Student: The target is a DUF2147 domain-containing protein from Pararhodobacter: MKNLYVAISVLALSASAAWADPAEGRWSTQPDDNGNTGVVTISMCGNTLCGVLGQPRDASGNPMESENTGRRIVWDMEPRGSGQYRGGRIWAPDRDQEYRATMDLAGDRLTVSGCFLVICREQVWTRID

The starting design is a 63-residue minibinder: SLSAEENIDKLLTEDTDGYSAEELLSNLLYETGVKSEEKKEEYRKILKKKLKKKRKKKKKEKQ

Where do they meet?

Tutor: The binder's first two helices and nearby loops cover a hydrophobic stretch of the target, Phe116 through Ile119. Beside it lie the target's Tyr99, Gln97 and Arg121 on strands, and Asp94 and Arg95 in a loop. None of these binders has been made or tested; all structures and outcomes are predictions.

Student: Each trial changes binder residues in the incumbent, the best design so far, and the partners I name are the target's. Asn27, in helix 2, hydrogen-bonds to Gln97 and Tyr99 and rests against Phe116. How does Asn27Ser affect binding?

Tutor: Predicted binding strength drops sharply, and no reliable complex emerges. Serine is probably too short to replace the amide's hydrogen bonds.

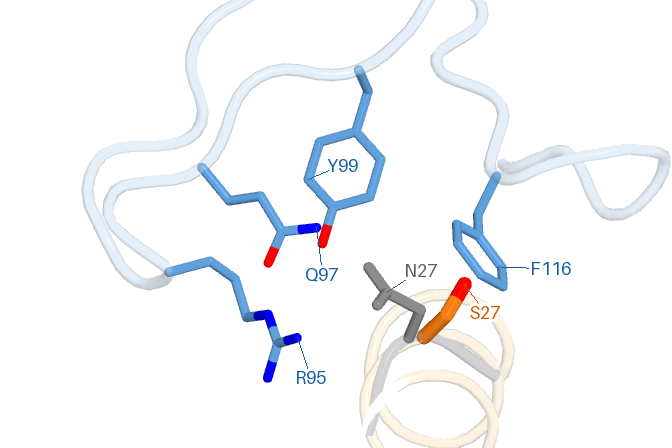
Asn27Ser superimposed on the earlier pose near Gln97, Tyr99 and Phe116, with the old side chain gray, the new one orange and target residues blue. Throughout, dashed lines are the polar contacts of just the one model drawn; the discussion ignores those that don't recur across predictions.

Student: Tyr30, also in helix 2, contacts Ala92, Arg95 and Tyr99, hydrogen-bonds to Asp94, and makes a backbone hydrogen bond with Arg121. What do you expect from Tyr30Met?

Tutor: Likely much impaired relative to the incumbent, with the placement uncertain. Methionine offers neither a flat ring nor a donor for Asp94, which may explain it.

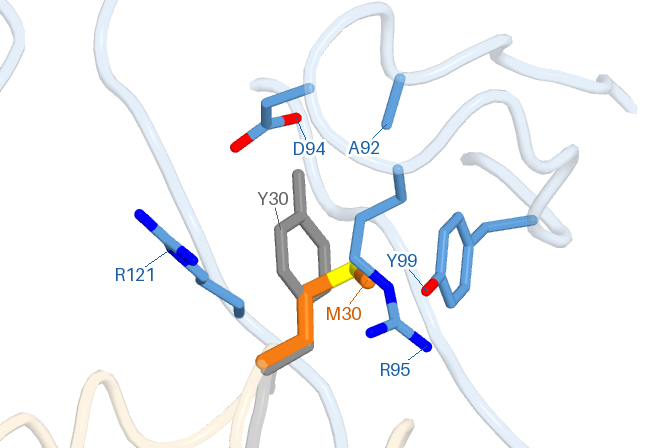
Tyr30Met superimposed on the earlier pose near Asp94, Arg95 and Tyr99.

Student: Glu37, in helix 3, has no lasting target contact. Glu37Pro: keep, cut or indifferent?

Tutor: Keep; predicted binding improves, making this the incumbent. Proline has no lasting contact either, so the interface doesn't explain the gain. It may steady the start of the helix.

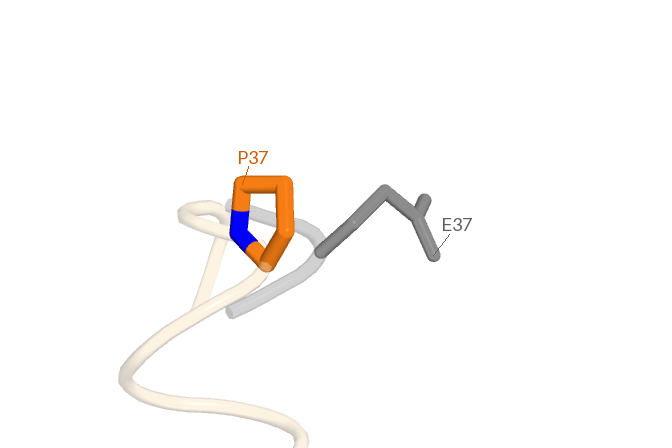
Glu37Pro, with no target residue near enough to draw.

Student: Lys10, in helix 1, lies against Val118 and Ile119. Is Lys10Leu favourable?

Tutor: Unfavourable, by prediction. Leucine touches the same pair, so the contacts leave the loss unexplained.

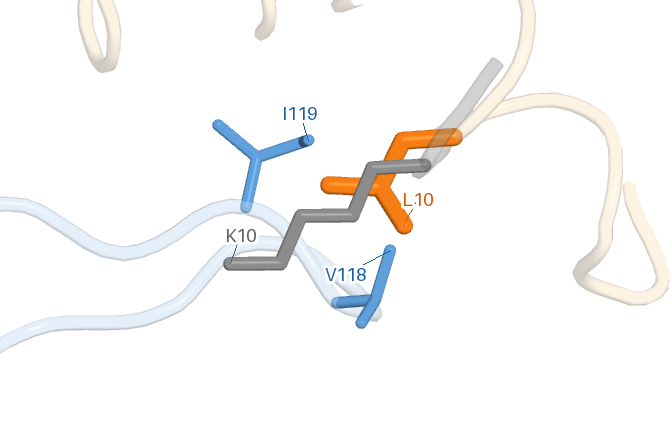
Lys10Leu beside Val118 and Ile119.

Student: Leu24, in helix 2, touches Phe116, while Tyr30 bonds to Asp94. What is the impact of Leu24Met with Tyr30Phe?

Tutor: Computed binding weakens greatly, leaving no dependable pose. Phenylalanine lacks the hydroxyl for Asp94, a plausible cause, but Leu24Met could contribute.

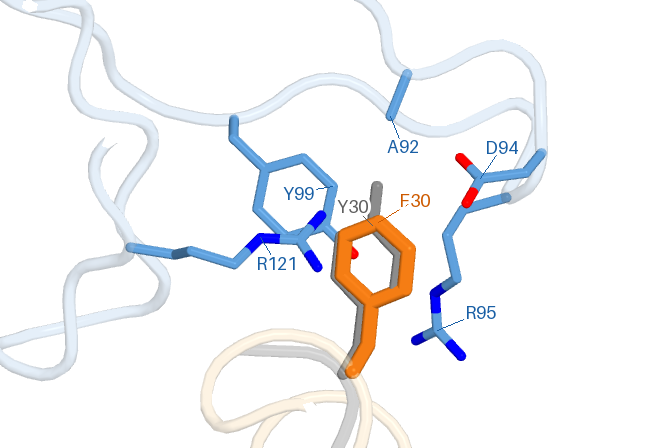
Tyr30Phe superimposed on the earlier pose near Asp94, Arg95 and Tyr99.

Student: Glu14, in the loop after helix 1, contacts Leu117 and Val118; Lys48, in helix 3, has no steady partner. How should Glu14Ala with Lys48Glu compare?

Tutor: Likely improved, and both changes join the incumbent. Ala14 keeps both contacts, while Glu48 gains none. Removing a charge beside hydrophobic residues may help, but neither change can be credited alone.

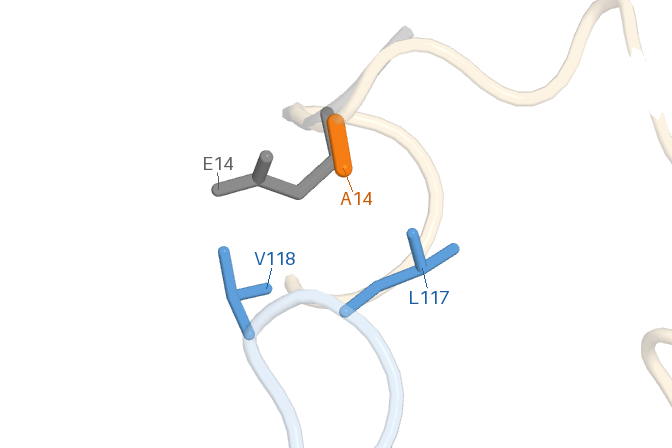
Glu14Ala beside Leu117 and Val118.

Student: Tyr30 now also has a side-chain hydrogen bond to Arg121. Its neighbour Glu31 lies against Tyr99, Cys115, Phe116 and Ile119 and bonds to Arg121's backbone. Your call on Tyr30Trp with Glu31Leu?

Tutor: Indifferent; predicted binding is about flat, so neither is retained. Tryptophan preserves the Asp94 bond and similar packing, suggesting that a ring with a donor suits this spot. Leucine touches Tyr99, Phe116, Ile119 and Arg121 but loses the hydrogen bond. The two effects could offset each other.

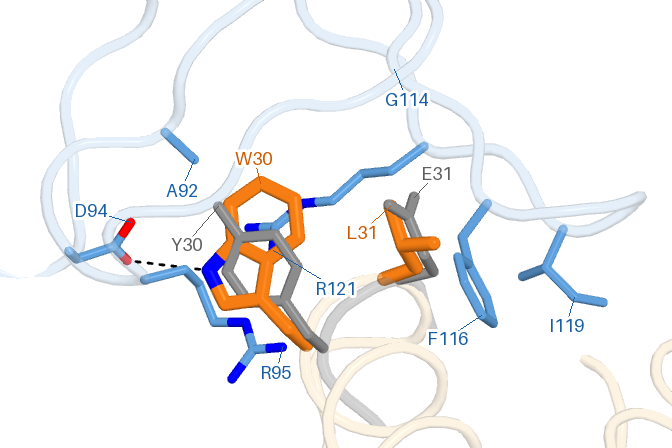
Tyr30Trp and Glu31Leu among Asp94, Arg95, Phe116, Ile119 and Arg121.

Student: Tyr19, in the loop before helix 2, leans on Phe116 and Leu117. Is Tyr19Val favourable or unfavourable?

Tutor: Neither; it looks neutral in the model, and Tyr19 stays. Valine only grazes Phe116, so the ring's packing seems dispensable.

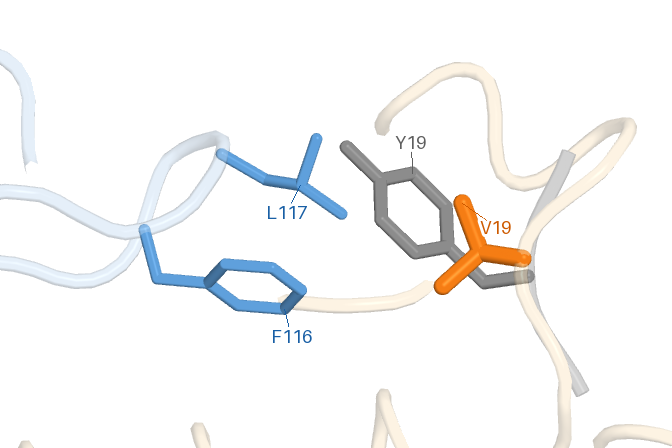
Tyr19Val beside Phe116 and Leu117.

Student: Ala14 sits against Leu117 and Val118. What does Ala14Ile do?

Tutor: Predicted binding falls steeply, and the pose becomes uncertain. Since the longer glutamate fitted, the trouble may be branching close to the loop's backbone.

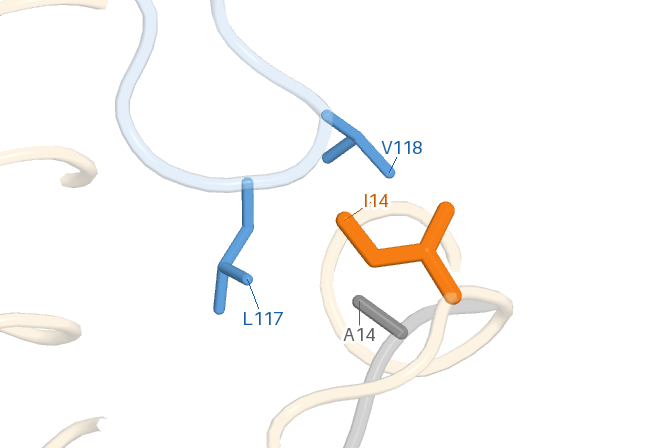
Ala14Ile beside Leu117 and Val118.

Student: Leu28, in helix 2, touches Ile119, and Tyr30 engages Asp94, Arg95, Tyr99 and Arg121. What is the outlook for Leu28Phe with Tyr30Arg?

Tutor: Likely far worse than the incumbent, without a trustworthy complex. Phenylalanine may crowd Ile119, and arginine brings positive charge near Arg95; this trial can't separate them.

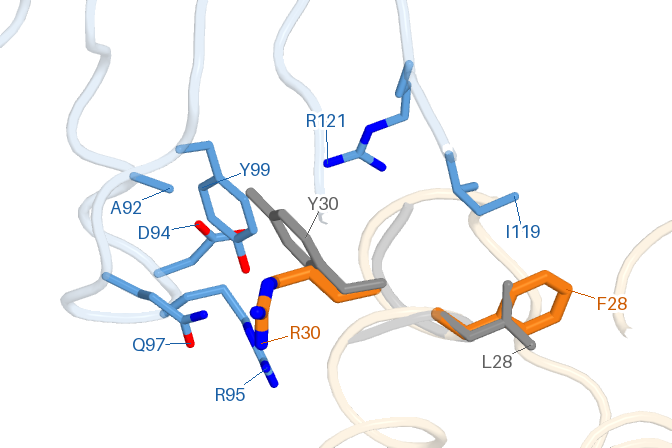
Leu28Phe and Tyr30Arg superimposed on the earlier pose near Asp94, Arg95, Tyr99 and Ile119.

Student: The binder's Gly33, in the loop after helix 2, just brushes Arg121. Keep or cut Gly33Phe?

Tutor: Cut; modelled binding worsens greatly, with no settled placement. The turn may need glycine's flexibility, or lack room for a ring.

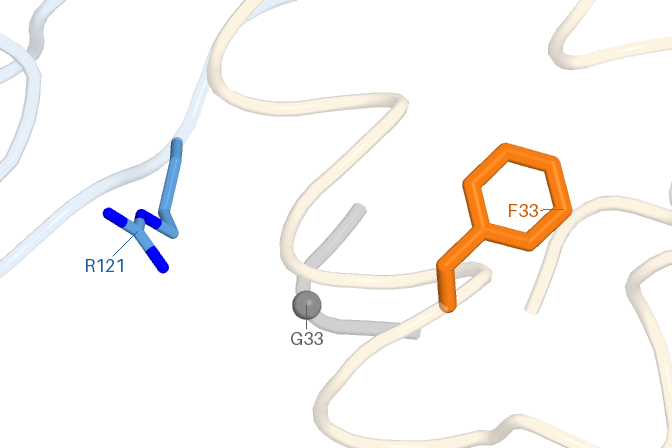
Gly33Phe superimposed on the earlier pose near Arg121.

Student: Asn27 now bonds to Arg95 as well as Gln97 and Tyr99. Is Asn27Ile favourable?

Tutor: Strongly unfavourable in the prediction, which finds no convincing pose. Isoleucine's side chain cannot hydrogen-bond, so it probably leaves those polar partners unsatisfied.

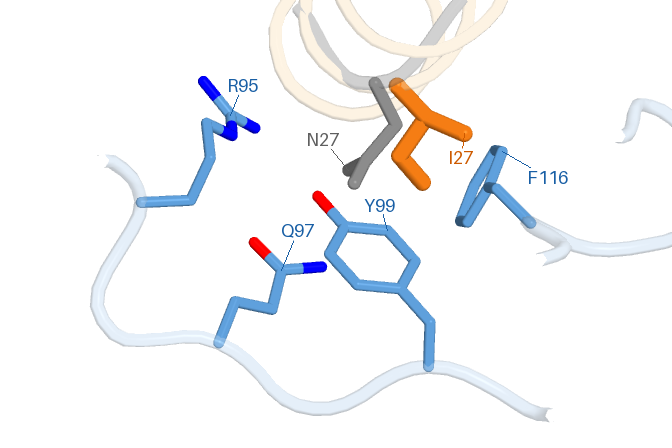
Asn27Ile superimposed on the earlier pose near Arg95, Gln97 and Tyr99.

Student: Leu11, in helix 1, contacts Phe116, Leu117 and Ile119, and Leu28 shares Ile119. What is the impact of Leu11Phe with Leu28Phe?

Tutor: Expected binding strength decreases greatly. Both rings keep the leucines' partners, but Ile119 loses the binder's Lys10 and gains its Thr32. The added bulk may shift the packing, though neither change is isolated.

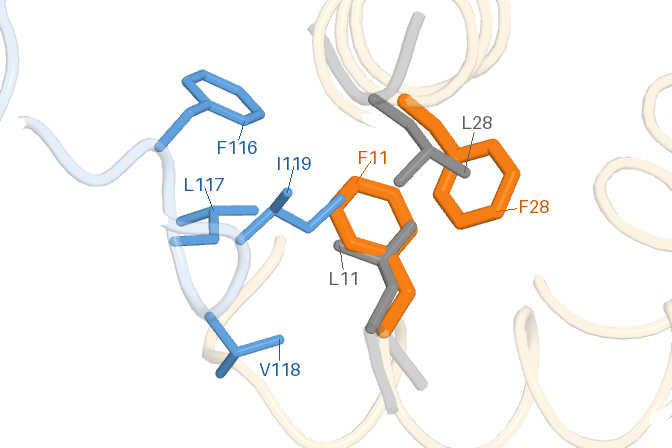
Leu11Phe and Leu28Phe around Phe116, Leu117 and Ile119.

Student: Glu31 lies among Tyr99, Cys115, Phe116 and Ile119, bonded to Arg121's backbone. How should Glu31Arg compare?

Tutor: Likely severely impaired, with no reliable binding arrangement. A long cation presumably fits poorly in a largely hydrophobic spot next to Arg121.

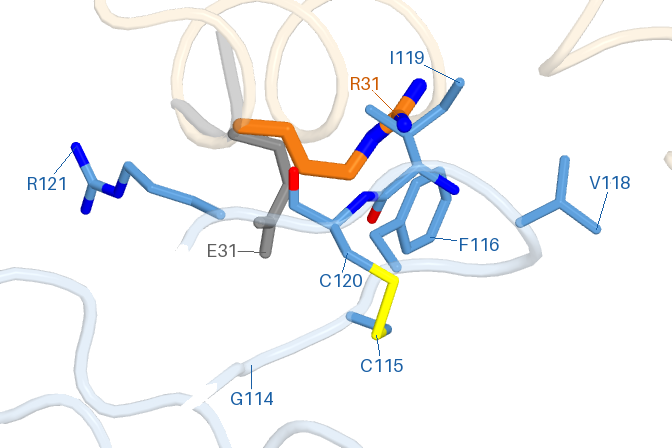
Glu31Arg superimposed on the earlier pose near Cys115, Phe116, Ile119 and Arg121.

Student: Back to Asn27, with its bonds to Arg95, Gln97 and Tyr99. Your call on Asn27Met?

Tutor: Cut; predicted binding is much worse and the pose doubtful. Together with serine and isoleucine, this suggests the position needs both the amide's reach and its polarity.

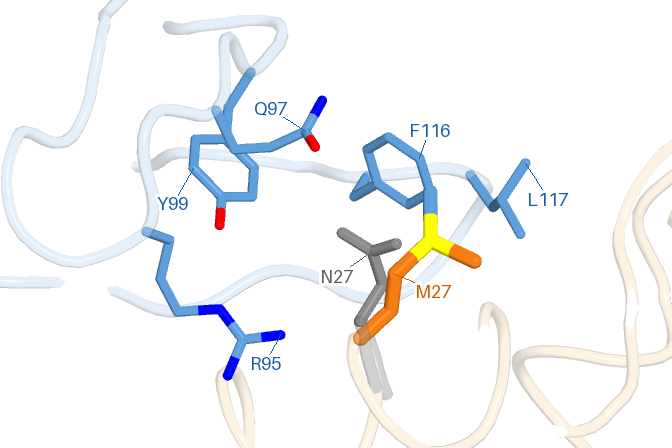
Asn27Met near Arg95, Gln97, Tyr99 and Phe116.

Student: Ala14 touches Leu117 and Val118, and Lys35, in the loop before helix 3, forms a salt bridge with the target's Asp33. Is Ala14Leu with Lys35Tyr favourable?

Tutor: Highly unfavourable as modelled, and no credible complex forms. Leucine may crowd the loop, as isoleucine seems to, and tyrosine cannot make the salt bridge. Either could be responsible.

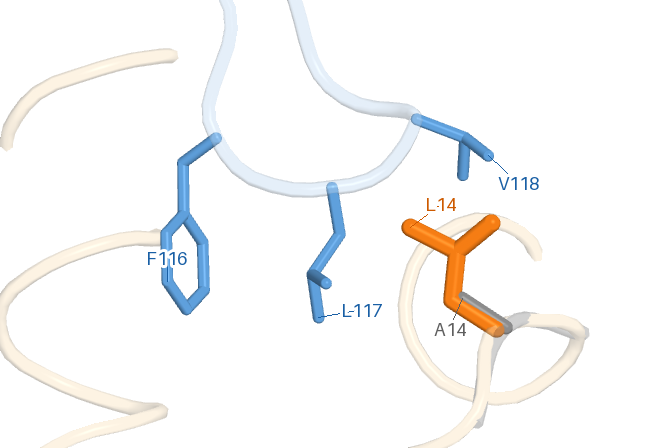
Ala14Leu superimposed on the earlier pose near Phe116, Leu117 and Val118.

Student: Glu31 still has its Arg121 backbone bond and its packing against Tyr99, Cys115, Phe116 and Ile119. What does Glu31Met do?

Tutor: Predicted binding strength increases, giving a new incumbent. Methionine gives up the hydrogen bond but keeps that packing and extends it to Gly114, Cys120 and Arg121. A flexible, uncharged chain probably fills this hollow without the cost of burying a charge.

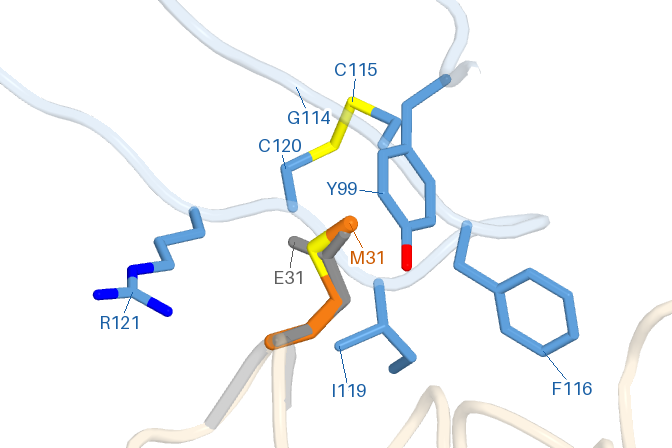
Glu31Met among Tyr99, Gly114, Cys115, Phe116, Ile119, Cys120 and Arg121.

Student: With Met31 in place, Tyr30 contacts Ala92, Asp94, Arg95, Tyr99 and Arg121. What do you expect from Tyr30Arg alone?

Tutor: Likely much impaired. Arginine forms a salt bridge with Asp94 but sits near the like-charged Arg95. The binder's Asn27 also loses its bonds to Arg95 and Gln97, and Met31 loses Gly114. The ion pair apparently cannot repay the lost ring and disturbed neighbours.

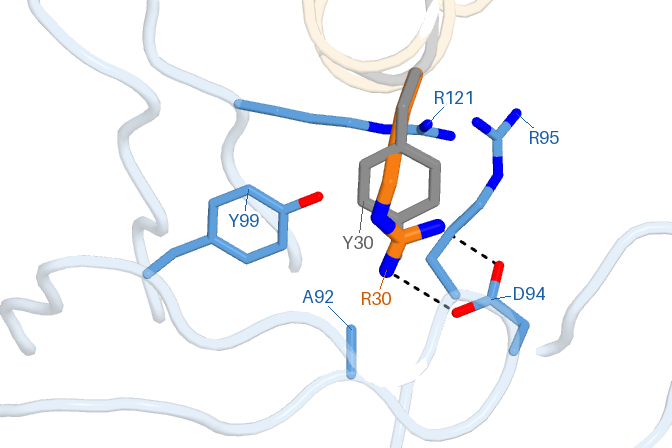
Tyr30Arg near Asp94, Arg95, Tyr99 and Arg121.

Student: Which design comes out best?

Tutor: The one carrying Glu14Ala, Glu31Met, Glu37Pro and Lys48Glu. It has a confidently modelled interface and is predicted to bind far better than the start: SLSAEENIDKLLTADTDGYSAEELLSNLLYMTGVKSPEKKEEYRKILEKKLKKKRKKKKKEKQ

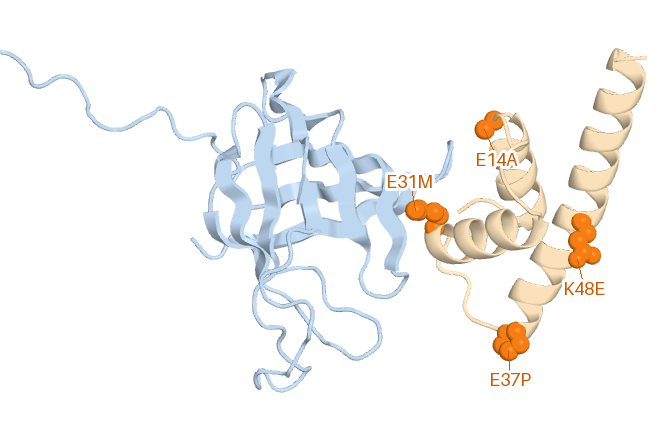
The final complex, with the target pale blue, the binder pale orange and side chains that differ from the start as orange spheres.

Student: What does this target want from a binder?

Tutor: The predictions favor an interface centred on helix 2. Position 27 wants asparagine for the target's Arg95, Gln97 and Tyr99. Position 30 seems to want an aromatic ring that can donate to Asp94: tyrosine, or possibly tryptophan. Position 31 does best with methionine in the hollow beside Phe116 and Ile119.

Around that core, they favor keeping the binder's leucines at 11, 24 and 28 against the hydrophobic stretch, along with Lys10, Ala14, Gly33 and the Lys35 salt bridge, though several were only changed in pairs. Position 19 is tolerant, and proline helps at 37, away from the target. Avoid arginine at 30 or 31, bulky branched residues at 14, and added rings at 33 or at 11 and 28 together.